Side-chain swaps in a minibinder against an archaeal gamma-carboxymuconolactone decarboxylase subunit-like protein

The target sequence is: MENEEKLRQRADEILNAIESMRGKVPVVNRVLSERPDLFVPNAELSMKLFEGEGSLDKKTRELVALAAAAALGGQYCMKEHIRNAAALGATKDEILEALEIAGYMCMTRSQSYAFRVFADAYGMDVE

The starting design, a minibinder of 64 residues, is: SDNDDVLETARFVLMMIAWHFRNRLRDIAENSSGEDAARQTAQATQDFRRRVQDVMDRARARLQ

Backbone model:
Amino acid sequence: MENEEKLRQRADEILNAIESMRGKVPVVNRVLSERPDLFVPNAELSMKLFEGEGSLDKKTRELVALAAAAALGGQYCMKEHIRNAAALGATKDEILEALEIAGYMCMTRSQSYAFRVFADAYGMDVE
Amino acid sequence: SDNDDVLETARFVLMMIAWHFRNRLRDIAENSSGEDAARQTAQATQDFRRRVQDVMDRARARLQ
């Protein structure tokens, strides 16, 4: 009861800040905030991953996030992570390489599965 | 403690507000110049100060 009230209060303060800064609360935040016990740790995890202490420097974290967003097809995530990486000193060439690596991983994932199916169809021993 | 929770929440929200302000300044610098950039910067700074004050006022009201 008391912990739930504290979590609700913290979630509300985070949501107030989001609405003040963006003019509205994005749908993911609005829905997840129905569970403050999930929303609050999720919001805190994001700040820890990108602004907290860690083994990867902040530029590298943004390039990793950019590559993941590119592989998933998240246009808004890509725009934000490009801007963040550039502000942290990432060059145009570094950003392009991260995008190309993401595309390459998508291609090889498809090939790995598809070529095994091909091999089975034609009796190739590839195990 | 309850006060530690209030302070931790305020610190986290202030970090979000500072991050937003930095990004807003970057956007202004990239997309405007001259008097327009100066006007937008002044507005962004005023908004930042207001948001910080609001967070501090709400935290103060909850401290025991």

The site on the target is helical. Its nonpolar centre, I14, I18, M21 and M47, is flanked by K6, R10 and E13 on one side and by E51 and the stretch from R83 to L88 on the other. The binder's first helix spans these areas, laying F12, V13 and M16 against the centre, while its second helix reaches target E13 and S20. All structures here are computed models, and every binding outcome is predicted from them rather than measured. Each trial alters the best design so far, called the template.

Trial 1 combines E8→F and M16→Y in the first helix. Binder E8 only grazes target R10, whereas M16 lies against target I14, I18 and M21. Predicted affinity falls sharply, and the variant has no reliable modelled position. Tyrosine may be too bulky for the space that flexible methionine fills, but the two swaps cannot be separated.

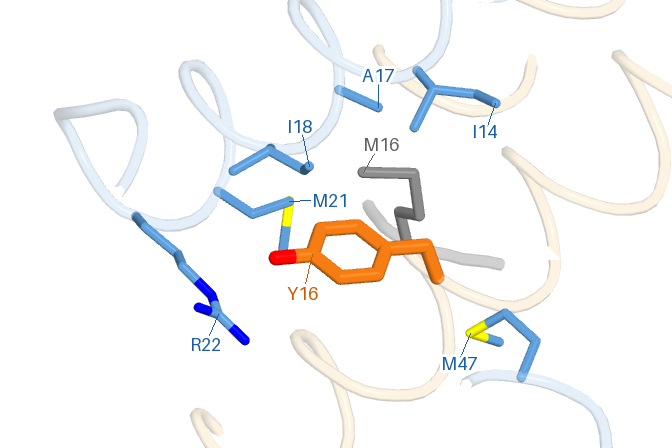
M16→Y near target I14, I18 and M21, with the old side chain gray, the new one orange and target residues blue. Throughout, dashed lines are the polar contacts of just the one model drawn; some don't hold up in repeat predictions, and the text doesn't count them.

Trial 2 makes the swap W19→Y, where the binder's tryptophan brushes target E51 and N84. Predicted affinity holds about level, and the template stays. The tyrosine rests against target E51, and binder H20 gains a hydrogen bond to the backbone of target M21, apparently to little net effect.

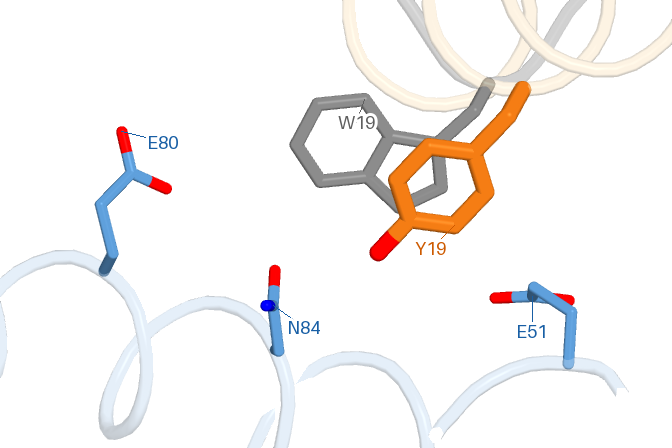
W19→Y beside target E51, E80 and N84.

Trial 3 puts A42→R and R50→D into the second helix. Binder A42 has no lasting contact with the target, and R50 just reaches target S20. The variant is neither a better nor a poorer predicted binder and is set aside. Neither new residue engages the target, which probably explains why the altered charges are tolerated.

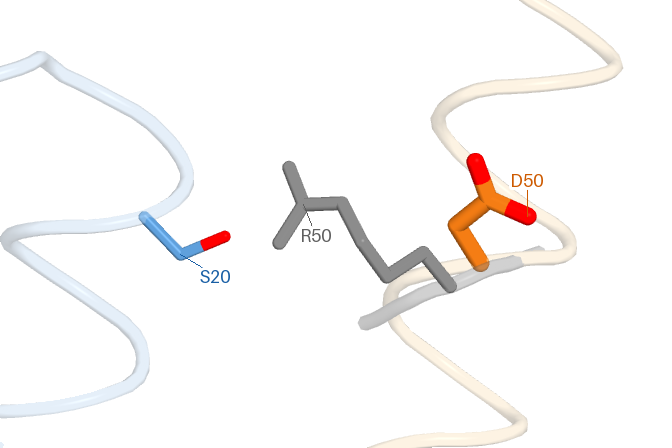
R50→D near target S20.

Trial 4 pairs V13→Y with D27→Q. Binder V13 sits against target E13 and I14, and D27 forms a salt bridge with target R83. The result is a far poorer predicted binder that cannot be placed with confidence. A large ring may crowd the valine's space, and neutral glutamine cannot keep the ion pair; either or both could be responsible.

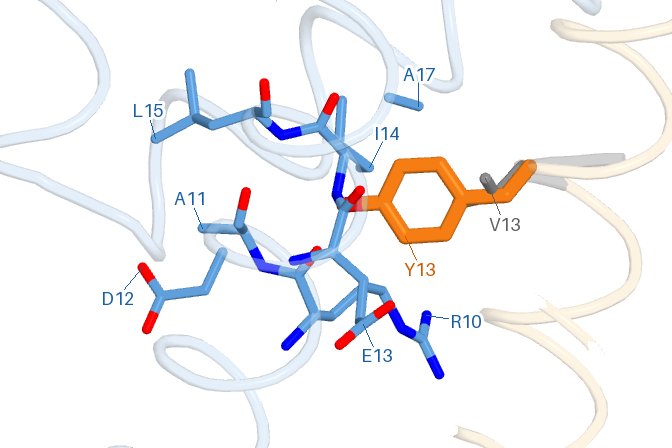
V13→Y laid onto the template's pose, near target R10, E13, I14 and A17.

Trial 5 tries E8→Y and M16→L, replacing the glutamate near target R10 and the methionine on target I14, I18 and M21. Predicted affinity falls, and the modelled arrangement is uncertain. Branched leucine may fit less well than methionine. However, both variants at binder position 16 also carry a ring at position 8, which could itself be the cause.

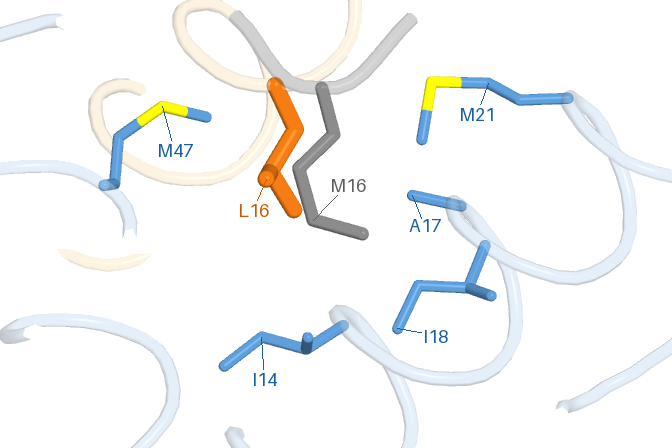
M16→L among target I14, I18, M21 and M47.

Trial 6 introduces W19→S at the tryptophan that skims target E51 and N84. Predicted affinity rises, and this variant becomes the template. The serine touches target E51 and hydrogen-bonds to it, while binder M16 reaches target M47 and binder R26 reaches target L88. Since tyrosine brought no gain, a small residue probably lets the helix settle more snugly.

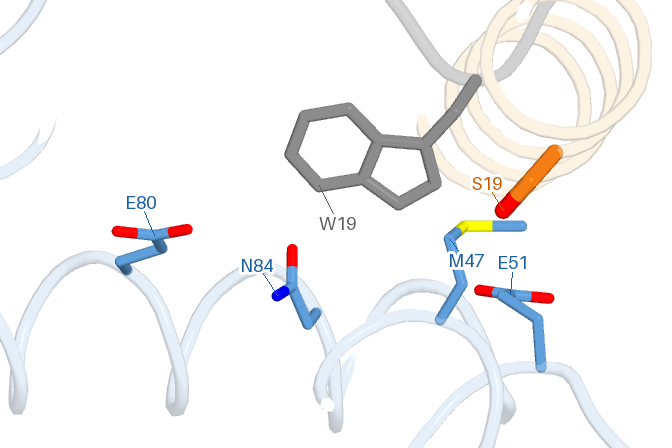
W19→S with target M47, E51 and N84.

Trial 7 joins N31→F in the first helix with R51→Q in the second. Binder N31 makes no persistent contact, while R51 lies on target S20 and M21 and hydrogen-bonds to S20. This is a better predicted binder, and both swaps carry forward. F31 leans on target R83 and A86, and Q51 keeps a hydrogen bond to the backbone of target S20. The ring plausibly helps by covering alanine and the hydrocarbon part of arginine, though neither swap is tested alone.

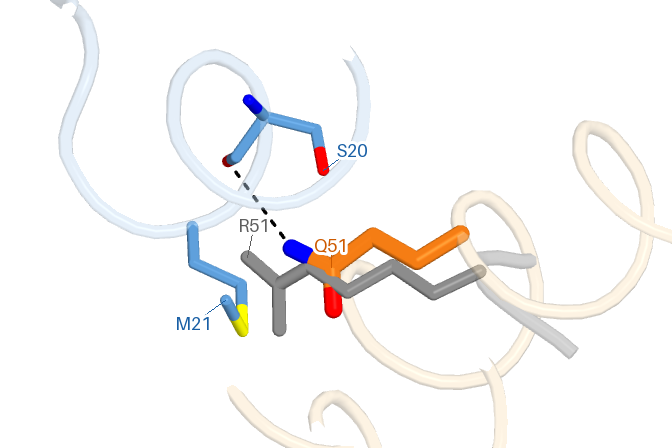
R51→Q beside target S20 and M21.

Trial 8 makes R58→Y in the second helix, where the arginine lies along target E13 and N16 and forms a salt bridge with E13. Predicted affinity falls. The tyrosine still touches target E13 but cannot pair with its charge and no longer meets N16, losses that likely explain the drop.

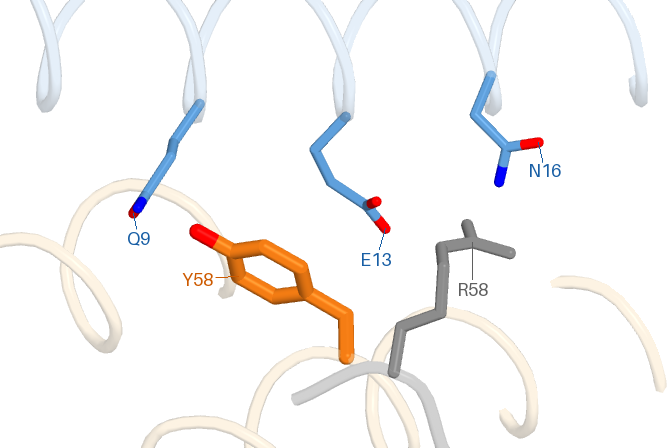
R58→Y near target Q9, E13 and N16.

In trial 9 the swap is E30→A, at a glutamate now resting on target A86 and A87. Predicted affinity rises, so A30 enters the template. The alanine contacts target A87, and binder N23 takes over from S19 in hydrogen-bonding to target E51. A methyl group presumably suits this alanine surface better than a carboxylate, which is costly to shield from water.

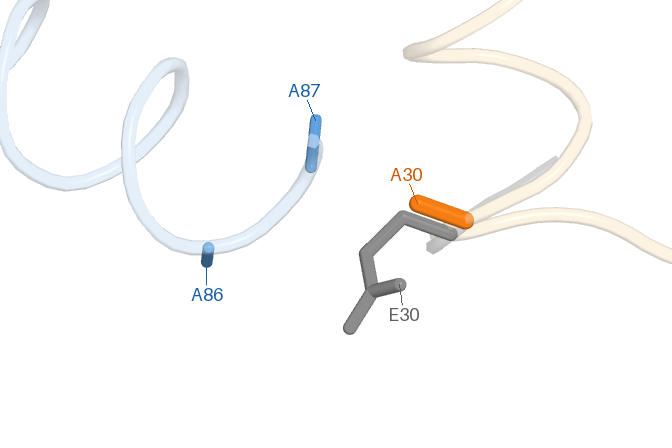
E30→A facing target A86 and A87.

Trial 10 combines D27→A and F31→N. Binder D27 pairs with target R83, and F31 covers target R83 and A86. The variant is a poorer predicted binder. A27 scarcely reaches target A87, N31 holds no contact, and binder A30 comes away from target A87. Losing both the ion pair and the ring probably loosens this end of the helix, though their shares are unknown.

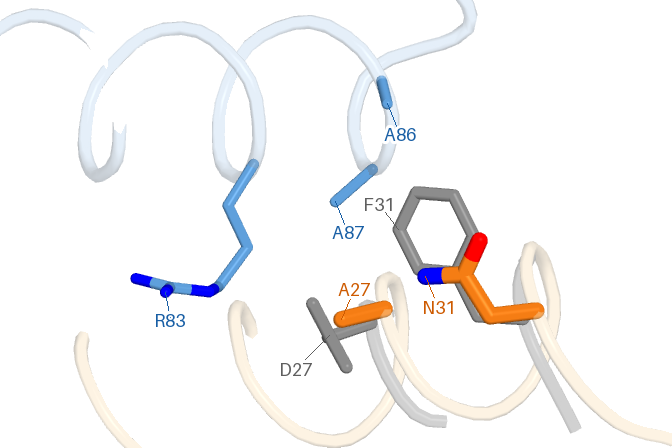
F31→N and D27→A opposite target R83, A86 and A87.

Trial 11 applies D27→F and A30→V to the aspartate paired with target R83 and the alanine on target A87. Predicted affinity falls. F27 lies against target R83, but binder F31 loses that contact, and V30 only grazes target A86 and A87. The missing salt bridge is a likely cost, and the added bulk may also disturb the fit.

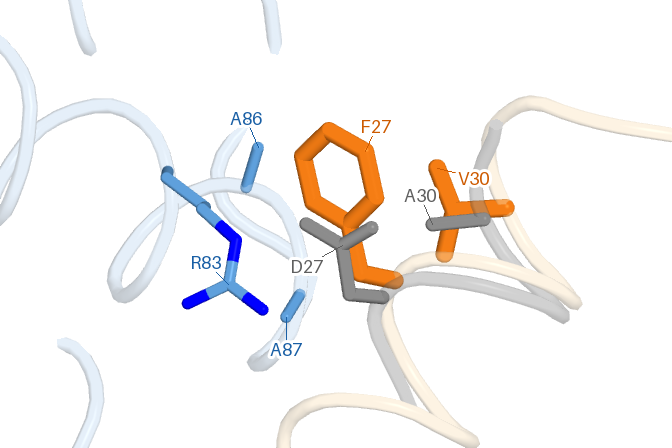
D27→F and A30→V beside target R83, A86 and A87.

Trial 12 tests R58→N, shortening the side chain that pairs with target E13 and touches N16. A poorer predicted binder results. The asparagine hydrogen-bonds to target E13, but a short neutral group seems an inadequate substitute for arginine's charge and reach.

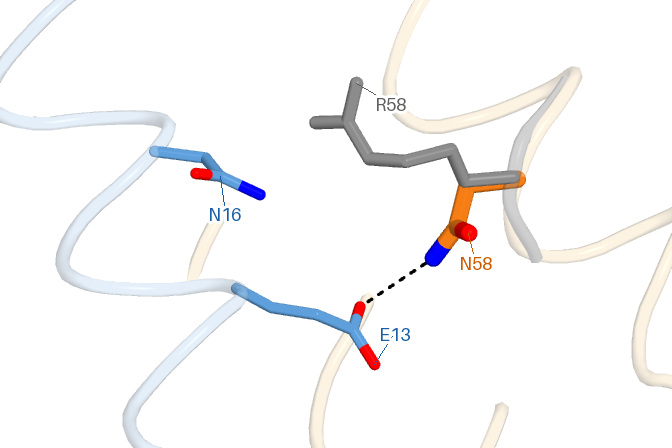
R58→N with target E13 and N16.

Trial 13 brings together E8→G and V13→R. Binder E8 lightly touches target R10, and V13 nestles against target E13 and I14. Predicted affinity falls steeply, leaving no dependable model of the contacts. Glycine tends to destabilize helices, and arginine, like the earlier tyrosine, may be too large for position 13. Both replacements of V13 come with another swap, so this reading is tentative.

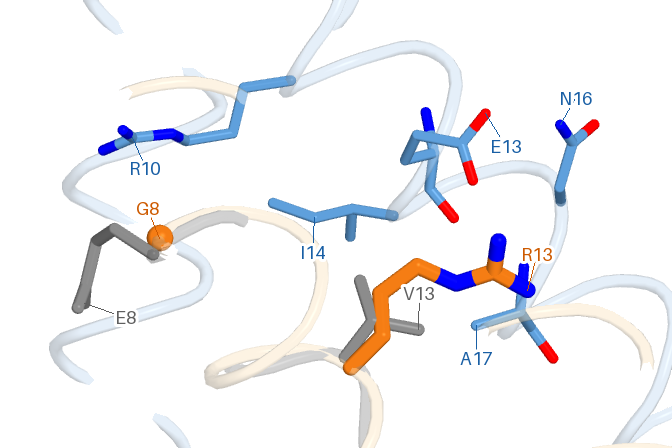
V13→R and E8→G laid onto the template's pose, near target R10, E13 and I14.

Trial 14 makes I17→Y and S19→A in the middle of the first helix. In the template, I17 only brushes target M21, and S19 sits against target E51. Predicted affinity rises, and both swaps are kept. Y17 spreads over target A17, S20 and M21, while A19 stays on target E51. Binder M16 also reaches target A17, and binder D54 gains a hydrogen bond to target N16. The ring may fill space that isoleucine left open, and small size may matter more than a hydroxyl at position 19, but the gain belongs to the pair.

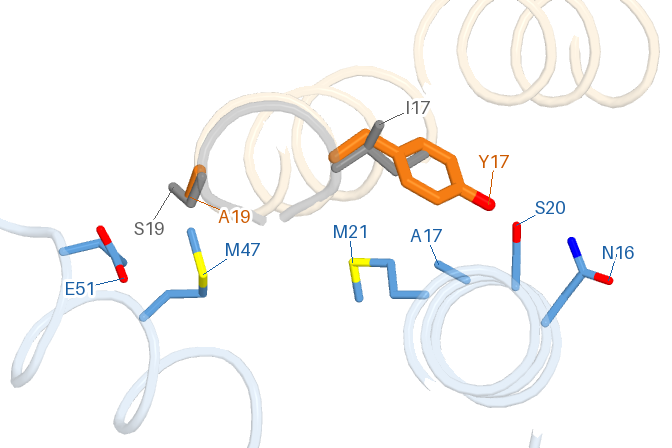
I17→Y and S19→A with target A17, S20, M21 and E51.

Trial 15 pairs R26→S with R58→F. Binder R26 lies on target A87 and L88, close to the like charge of target K58, and binder R58 pairs with target E13 and touches N16. This variant is a poorer predicted binder. S26 hardly reaches target A87, and F58 rests on target Q9 and E13. The lost salt bridge is again a likely cause, and serine's reduced packing may add to it.

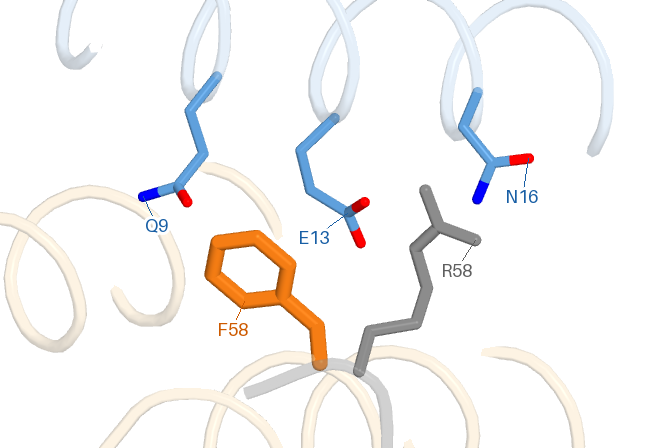
R58→F near target Q9, E13 and N16.

Trial 16 introduces N23→Y and D54→Y, at binder residues that hydrogen-bond to target E51 and N16 respectively. Predicted affinity falls, and the template stands. Y23 leans on target N84 and Y54 on target N16, but both hydrogen bonds are gone, as are the contacts of binder A30 with target A87 and binder R58 with target N16. The rings seem to displace more useful contacts than they supply.

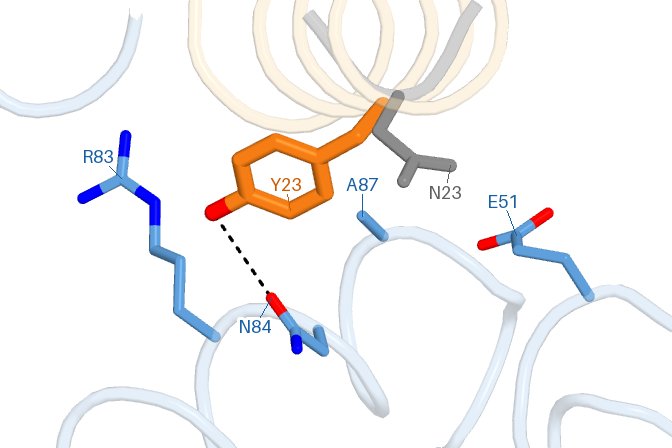
N23→Y among target E51, R83, N84 and A87.

The best design is the variant from trial 14, which carries I17→Y, W19→A, E30→A, N31→F and R51→Q relative to the start. It is a far better predicted binder than the starting design, and its interface is modelled with confidence.

Its sequence is: SDNDDVLETARFVLMMYAAHFRNRLRDIAAFSSGEDAARQTAQATQDFRRQVQDVMDRARARLQ

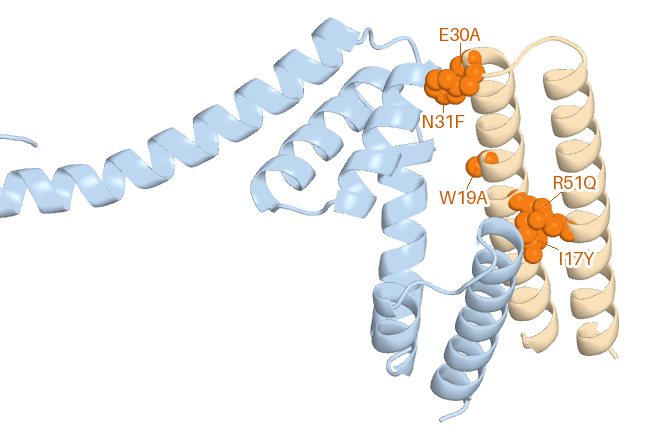
The whole final complex, with the target pale blue, the binder pale orange and side chains that differ from the start as orange spheres.

The predictions favor a binder that covers target I14, A17, M21 and M47 with nonpolar and aromatic side chains, here F12, M16 and Y17. Beside these, the better designs keep a compact valine at binder position 13 and carry a small residue at 19. Against target A86 and A87 they favor alanine at binder position 30, accompanied by phenylalanine at 31, although the rings at 17 and 31 are supported only by paired swaps.

Around the rim, the predictions favor complementary charges and hydrogen bonds. The clearest case is binder R58 opposite target E13, followed by binder D27 opposite target R83. Binder N23, Q51 and D54 supply polar partners for target E51, S20 and N16. The changes to avoid are removing either salt bridge, trading the polar pair at binder positions 23 and 54 for rings and, with less certainty about the individual cause, enlarging V13 or replacing E8 and M16.